A binder for this site has to grip a small amount of greasy surface amid many charges. Acidic and basic side chains lie close together around exposed tyrosines, an isoleucine and a proline, so a group that suits one neighbor may repel the next. The target is an ASCH domain-containing protein from Bacillales, and the binder is a 67-residue minibinder. All structures here are computed, and every effect on binding is a prediction drawn from them, not a measurement.

Target sequence: MEHSMGLYEAPFNSMKARHKTVEVRLNDPKRRKIDIGDTIRFTKLPEDGETLTVEVTALRTYPTFKDMYRDIPAKDMDADNRTIEAMVESTYEIYTQQQEIEWGTLAIEIRLLK

Starting binder, the first running best: MEITLDEAFDIAIKLMPDEKPHLKRVRERYGLKAKVSEAAIKKLEEMDKEDRLRDFVLLIRAYGKPR

This is the structural model for those sequences.
């Protein structure tokens, strides 16, 4: 199955360069449809039509983003020079703690197909 | 066409009323006179509900200047 998601320019370029191998999202209903072996077509945002396609190689769930960031190497998320606290603070700007409590978190390991 | 961040937050709050407290907190972190694409903000209505808040804030982060 192929899924569609947006990805902003910096993480998009990092994934395209094969540096970023893990994408971080809420484990919301849309993400819960993803299975290992599925493909994801990422569209570069905010207004660039460029896309890249990846294969899902692993899915890992965590109750909180802090738990995830303690487990997954920061370099795989393209966050090598950031503390866990800085990563969590930045994440809570784009996701609320209420959403985290409701859904939990998902790490999507990917391999670039193109 | 461009709109101010102030206008963008007003649109986002109308679209995502349940997220109003969070959006108000994020609004305090950015200069409200900065500009963003109106078309990009209006596309939030077309997005899946699960992605709206994330993509709005990432868009503000891309165009805005933190205080």
């Amino acid at each position: 199955m192929e899924h569609s998601m947006g990805l902003y320019e910096a993480p998009f370029n990092s994934m395209k360069a094969r540096h970023k191998t893990v994408e971080v999202r809420l484990n919301d209903p849309k993400r819960r449809k993803i299975d290992i072996g599925d493909t994801i077509r990422f569209t570069k945002l905010p207004e660039d039509g460029e896309t890249l396609t990846v294969e899902v190689t692993a899915l890992r769930t965590y109750p909180t983003f802090k738990d995830m960031y303690r487990d997954i190497p920061a370099k795989d998320m393209d966050a090598d020079n950031r503390t866990i606290e800085a990563m969590v603070e930045s994440t809570y700007e784009i996701y609320t703690q209420q959403q985290e409590i409701e859904w939990g978190t998902l790490a999507i390991e990917i391999r670039l197909l193109k | 066409m461009e709109i101010t961040l102030d206008e963008a937050f007003d649109i986002a709050i109308k679209l995502m009323p349940d997220e109003k407290p969070h959006l108000k907190r994020v609004r305090e972190r950015y200069g409200l006179k900065a500009k963003v694409s109106e078309a990009a903000i209006k596309k939030l209505e077309e997005m899946d509900k699960e992605d709206r808040l994330r993509d709005f804030v990432l868009l503000i982060r891309a165009y805005g200047k933190p205080r």

## Candidate 1: positions 26 and 61

Problem: Does the V26K, R61K variant lose affinity for the target?

Solution: Yes, the predicted loss is large. In helix 2, K26 trades valine's packing on target E93 for a backbone hydrogen bond. In helix 4, K61 keeps the salt bridge to E93 but drops arginine's hydrogen bonds to target S90. Binder H22 and Y30 also lose their hydrogen bonds to E93. Neither edit can be blamed alone, and neither is kept.

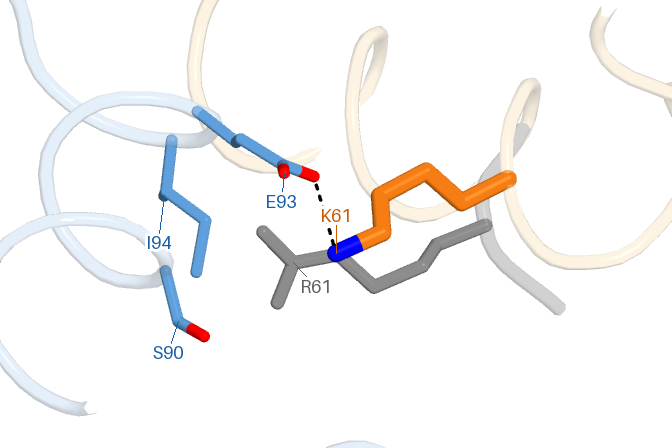
R61K beside target S90, E93 and I94, with the old side chain gray, the new one orange and target residues blue. Here and below, any dashes link polar atoms that lie close in one sampled model; the text counts only contacts that most of the models share.

## Candidate 2: positions 22 and 53

Problem: If H22N and L53I were made, would you call the result a stronger or weaker binder?

Solution: Weaker, by prediction. N22 still rests against target T96 but loses histidine's packing and backbone hydrogen bond at target E93. Position 53 only grazes the target with either side chain. Binder V26 and Y30 also leave E93, so a loosened hold there may explain why the pair fails.

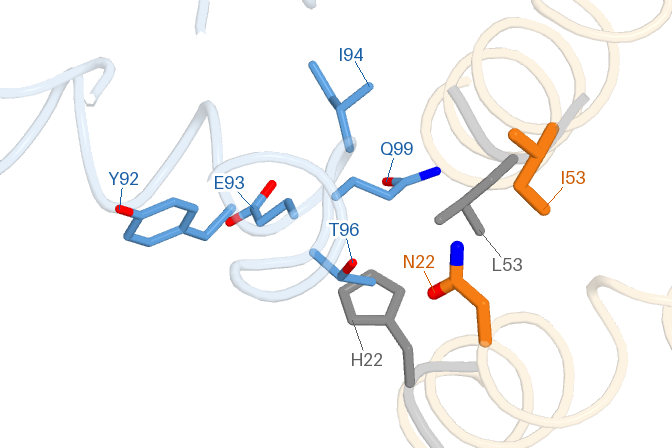
H22N and L53I near target E93, I94, T96 and Q99.

## Candidate 3: position 50

Problem: Predict the direction in which E50N shifts affinity for the target.

Solution: Downward; affinity is expected to drop sharply. E50, in helix 4, lies against target D28 and K30. The variant has no reliable placement on the target, so its contacts are unknown. The shorter, neutral asparagine may forfeit attraction to target K30 and R31.

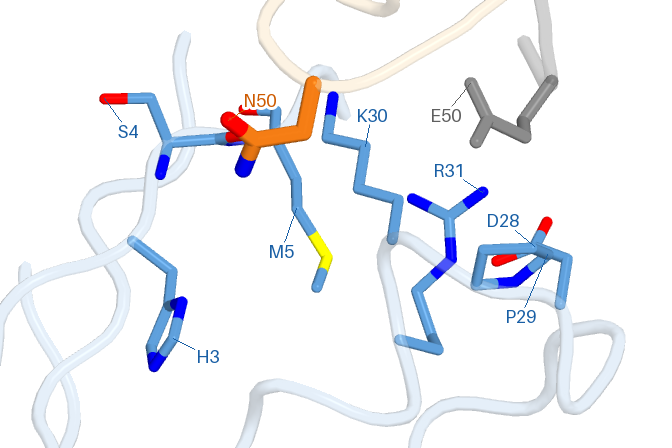
E50N, laid onto the earlier design's pose, near target D28, K30 and R31.

## Candidate 4: position 54

Problem: Is binding impaired by R54L?

Solution: Yes, it is predicted to be. Despite the like charge of target R25, binder R54 forms a salt bridge with target E23, hydrogen-bonds to target Y95 and lies along R25, I94 and Y95. Leucine retains only the I94 contact, apparently lacking the reach and polar tip this spot rewards.

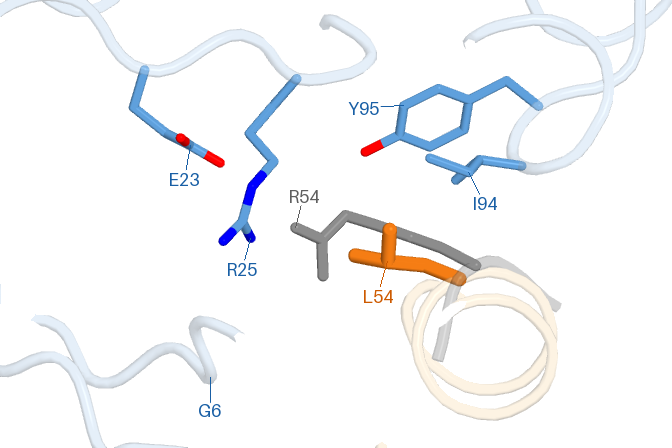
R54L among target E23, R25, I94 and Y95.

## Candidate 5: position 58

Problem: How does L58A change affinity for the target?

Solution: It lowers the predicted affinity. From helix 4, leucine spans target Y8 and I94, whereas alanine reaches only Y8. Binder R61 picks up contact with I94, but the greasy patch is presumably less well covered.

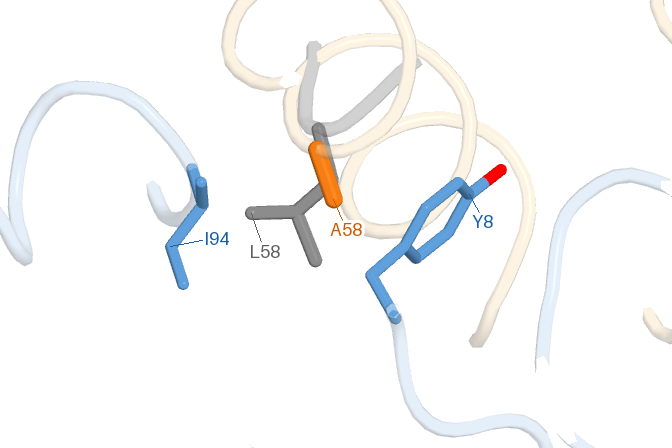
L58A beside target Y8 and I94.

## Candidate 6: positions 25 and 61

Problem: Is the R25P, R61G variant worth synthesizing if my goal is higher predicted affinity?

Solution: No, it is predicted to bind worse. Glycine gives up R61's bonds to target S90 and E93. Binder position 25 has no lasting target contact either way, but proline may distort helix 2, and binder V26 and Y30 do lose E93. Both new residues are poor helix formers, and their effects cannot be separated.

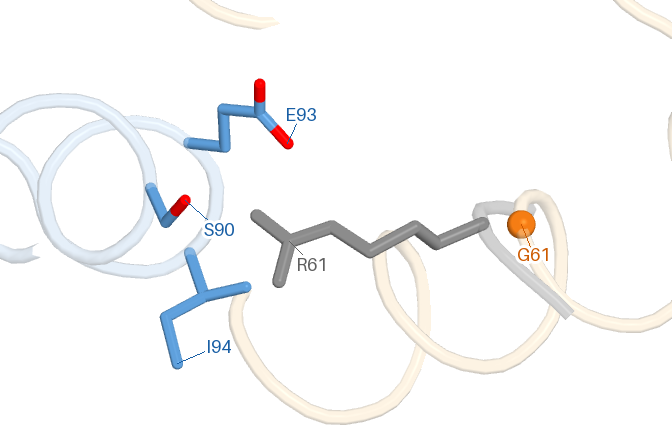
R61G near target S90, E93 and I94.

## Candidate 7: position 26

Problem: Does the V26N variant lose affinity for the target?

Solution: Yes, a loss is predicted. Asparagine replaces valine's packing on target E93 with a backbone hydrogen bond, while binder Y30 loses E93 altogether. K26 also made that trade at a cost to Y30, suggesting that a polar residue here unsettles its neighbors.

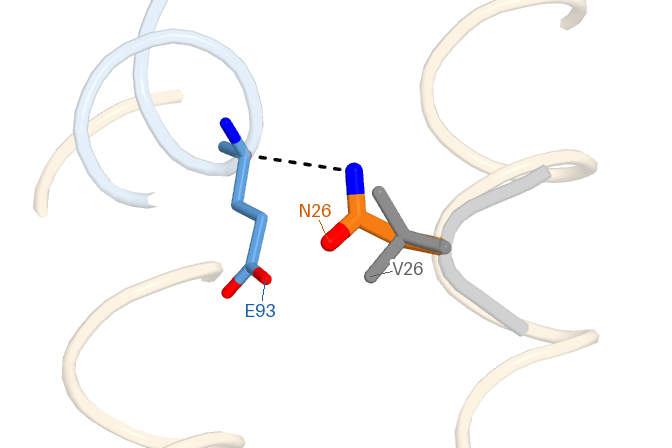
V26N beside target E93.

## Candidate 8: position 58

Problem: If L58V were made, would you call the result a stronger or weaker binder?

Solution: Weaker, in the prediction. Valine still touches target Y8 and I94, so its own contacts do not explain the drop, although binder V26 and Y30 stop packing against target E93. Taken with alanine, this suggests that leucine's length helps seat the binder.

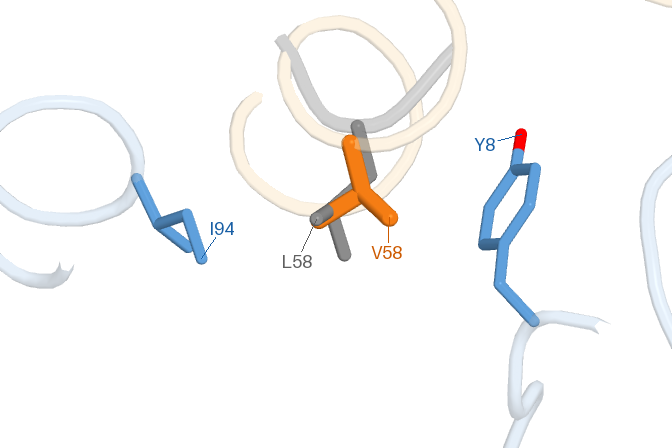
L58V beside target Y8 and I94.

## Candidate 9: position 59

Problem: Predict the direction in which L59E shifts affinity for the target.

Solution: Downward; a steep fall is expected. L59, in helix 4, leans on target P46, and the variant yields no trustworthy bound structure. A carboxylate plausibly fares badly against this nonpolar loop residue, with acidic target E47 close by.

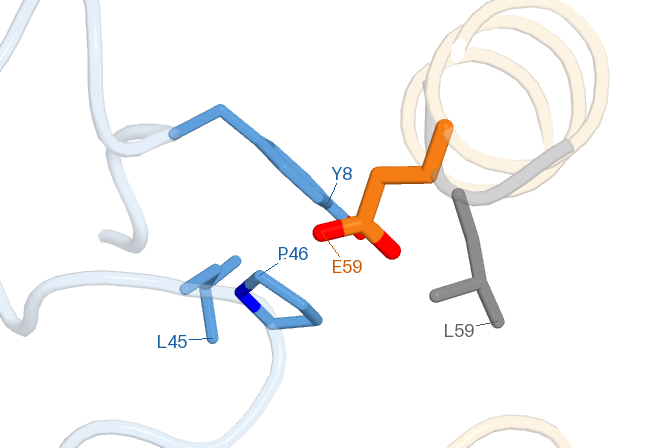
L59E, laid onto the earlier design's pose, near target Y8, L45 and P46.

## Candidate 10: position 51

Problem: Is binding impaired by D51R?

Solution: Yes, severely, by prediction. D51, in helix 4, forms salt bridges with target K30 and R31. The variant cannot be placed with confidence, but putting a positive charge there would be expected to turn attraction into repulsion.

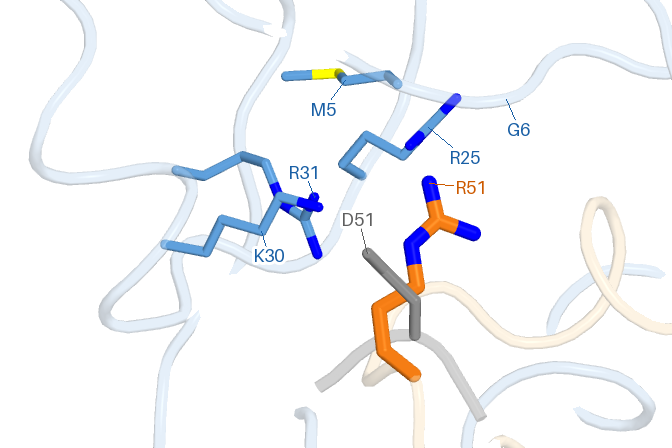
D51R, laid onto the earlier design's pose, near target R25, K30 and R31.

## Candidate 11: positions 51 and 54

Problem: How do D51E and R54Y together change affinity for the target?

Solution: They are predicted to lower it greatly. E51 keeps the salt bridges to target K30 and R31, but its longer chain nears acidic target D28. Y54 preserves arginine's packing and hydrogen-bonds to target R25, yet loses the bonds to target E23 and Y95. Either edit could be responsible. The starting design remains the running best.

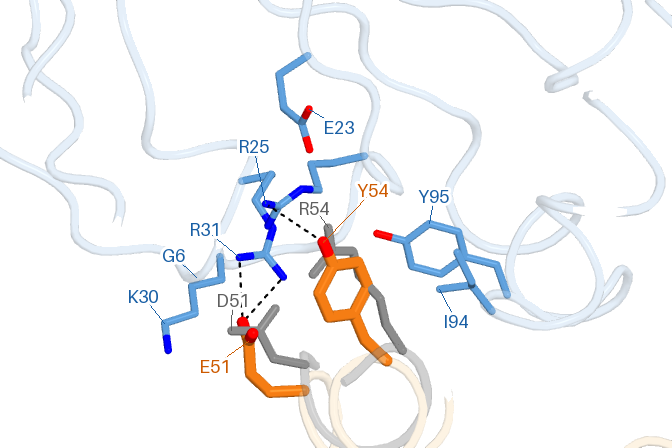
D51E and R54Y among target E23, R25, K30, R31 and Y95.

## Candidate 12: positions 2 and 25

Problem: Is the E2K, R25K variant worth synthesizing if my goal is higher predicted affinity?

Solution: Yes, it is predicted to bind more tightly. Neither binder position, in strand 1 and helix 2 respectively, holds a steady target contact before or after, so contacts do not explain the gain. Both edits enter the running best, with neither credited alone.

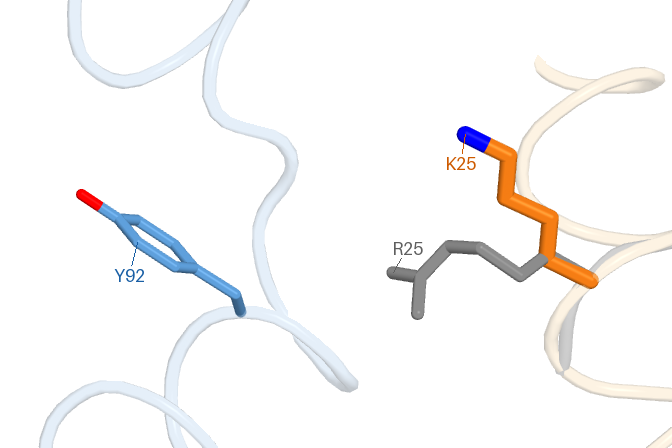
R25K near target Y92.

## Candidate 13: position 40

Problem: Does the A40Y variant lose affinity for the target?

Solution: No, it is predicted to gain affinity. From helix 3, alanine only brushes target E47. Tyrosine reaches across to lie against target P46 and E47 and hydrogen-bonds to the P46 backbone. Aromatic rings pair well with proline, so the added coverage probably helps. Y40 joins the running best.

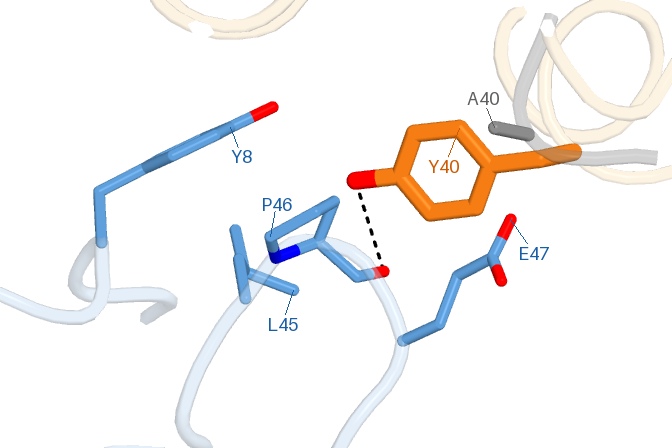
A40Y beside target P46 and E47.

## Candidate 14: positions 53 and 61

Problem: If L53N and R61Y were made, would you call the result a stronger or weaker binder?

Solution: Much weaker, by prediction. Position 53 stays at the fringe of the interface. Y61 exchanges arginine's bonds to target S90 and E93 for packing on target E93 and I94 and a hydrogen bond to the E93 backbone. Binder H22 and Y30 lose their hydrogen bonds there. The ring may crowd them, or N53 may destabilize helix 4; both edits are dropped.

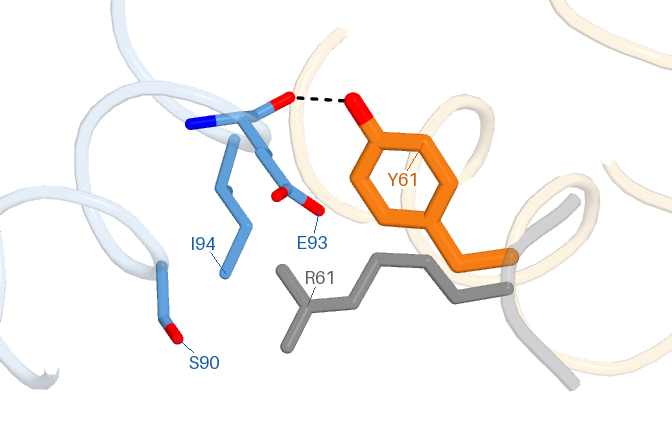
R61Y beside target S90, E93 and I94.

## Candidate 15: position 29

Problem: Predict the direction in which R29Q shifts affinity for the target.

Solution: Neither direction; predicted affinity is about unchanged. In the running best, R29 of helix 2 lies against target E93 and forms a salt bridge with it, while glutamine scarcely reaches it. Other binder residues also engage E93, perhaps making this bridge dispensable. R29 stays.

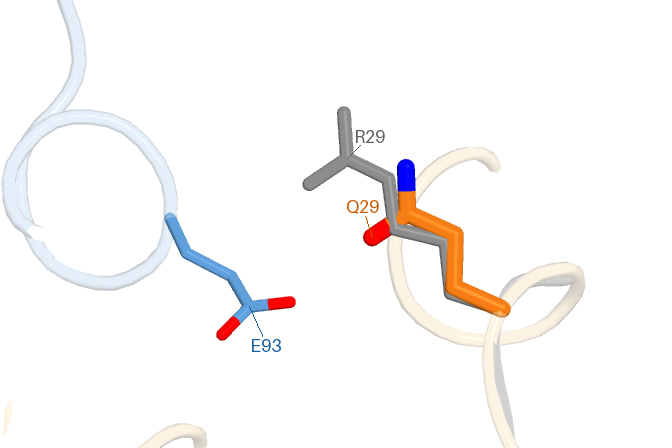
R29Q beside target E93.

## Candidate 16: position 61

Problem: Is binding impaired by R61H?

Solution: No, it is predicted to be roughly preserved. Histidine loses the hydrogen bonds to target S90 and swaps the salt bridge with target E93 for a hydrogen bond. Arginine's particular bonds thus seem replaceable, which cautions against blaming their loss for the earlier paired edits. R61 stays.

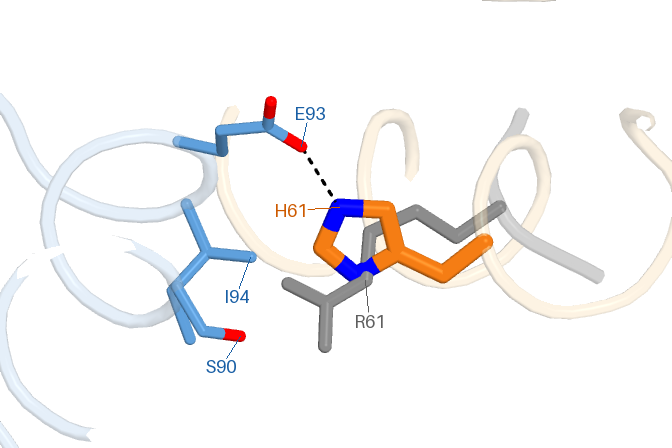
R61H beside target S90, E93 and I94.

## Candidate 17: position 62

Problem: How does A62K change affinity for the target?

Solution: It raises the predicted affinity. Alanine, in helix 4, hardly meets target Y8. Lysine lays its hydrocarbon stem against target Y8 and P46 and forms a salt bridge with target E9, so both parts of the side chain appear useful. K62 enters the running best.

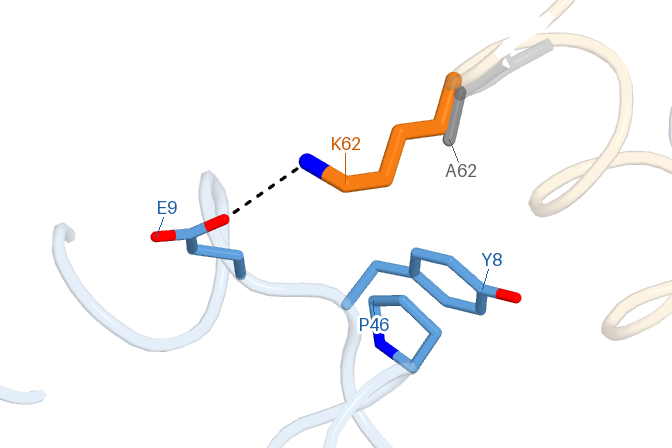
A62K beside target Y8, E9 and P46.

## Candidate 18: position 59

Problem: Is the L59M variant worth synthesizing if my goal is higher predicted affinity?

Solution: Probably not; predicted binding looks about the same. In the running best, L59 makes a backbone hydrogen bond with target Y8, whereas M59 only skims it. Binder K43 also loses its salt bridge to target D48. The position seems to tolerate another nonpolar residue far better than glutamate. L59 stays.

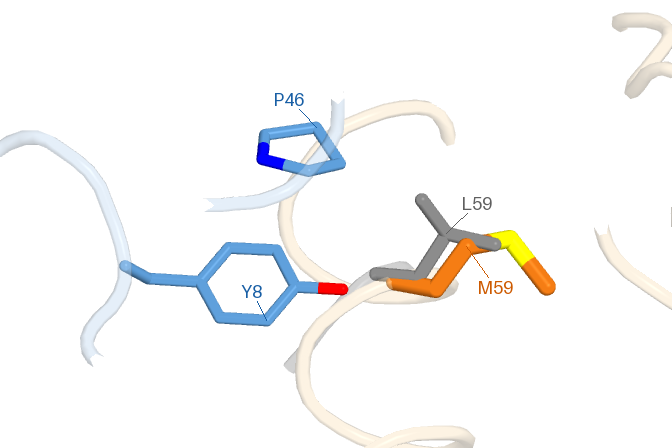
L59M near target Y8 and P46.

## What this target wants

The overall best is candidate 17, carrying E2K, R25K, A40Y and A62K. Its modelled interface is confident, and it is predicted to bind far better than the start.

Final binder: MKITLDEAFDIAIKLMPDEKPHLKKVRERYGLKAKVSEAYIKKLEEMDKEDRLRDFVLLIRKYGKPR

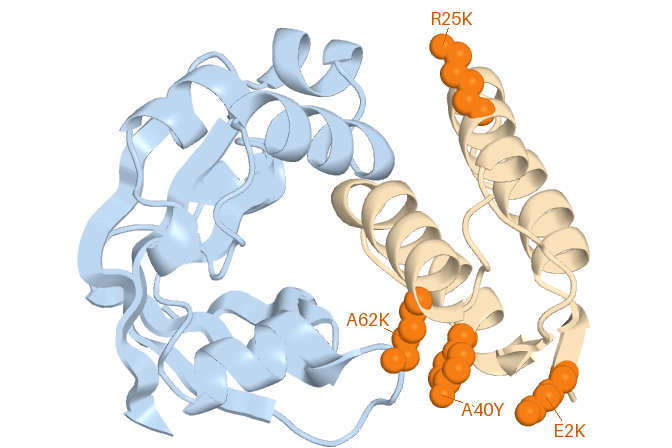
The whole final complex, with the target pale blue, the binder pale orange and side chains that differ from the start as orange spheres.

The predictions favor an interface carried by binder helix 4. They call for acidic E50 and D51 facing target K30 and R31, arginine at 54 reaching target E23 and Y95, leucine at 58 across target Y8 and I94, and a nonpolar residue at 59. At the edges, they reward larger side chains that reach unused surface: tyrosine at 40 on target P46, and lysine at 62 toward target E9.

Around target E93, they favor keeping binder H22, V26 and Y30, since every candidate that loses Y30's hydrogen bond fares worse. Glutamine at 29 and histidine at 61 are tolerated without gain.

The changes they disfavor are neutralizing binder position 50, reversing the charge at 51, replacing arginine 54 with leucine, shrinking 58, making 59 acidic and making 26 polar.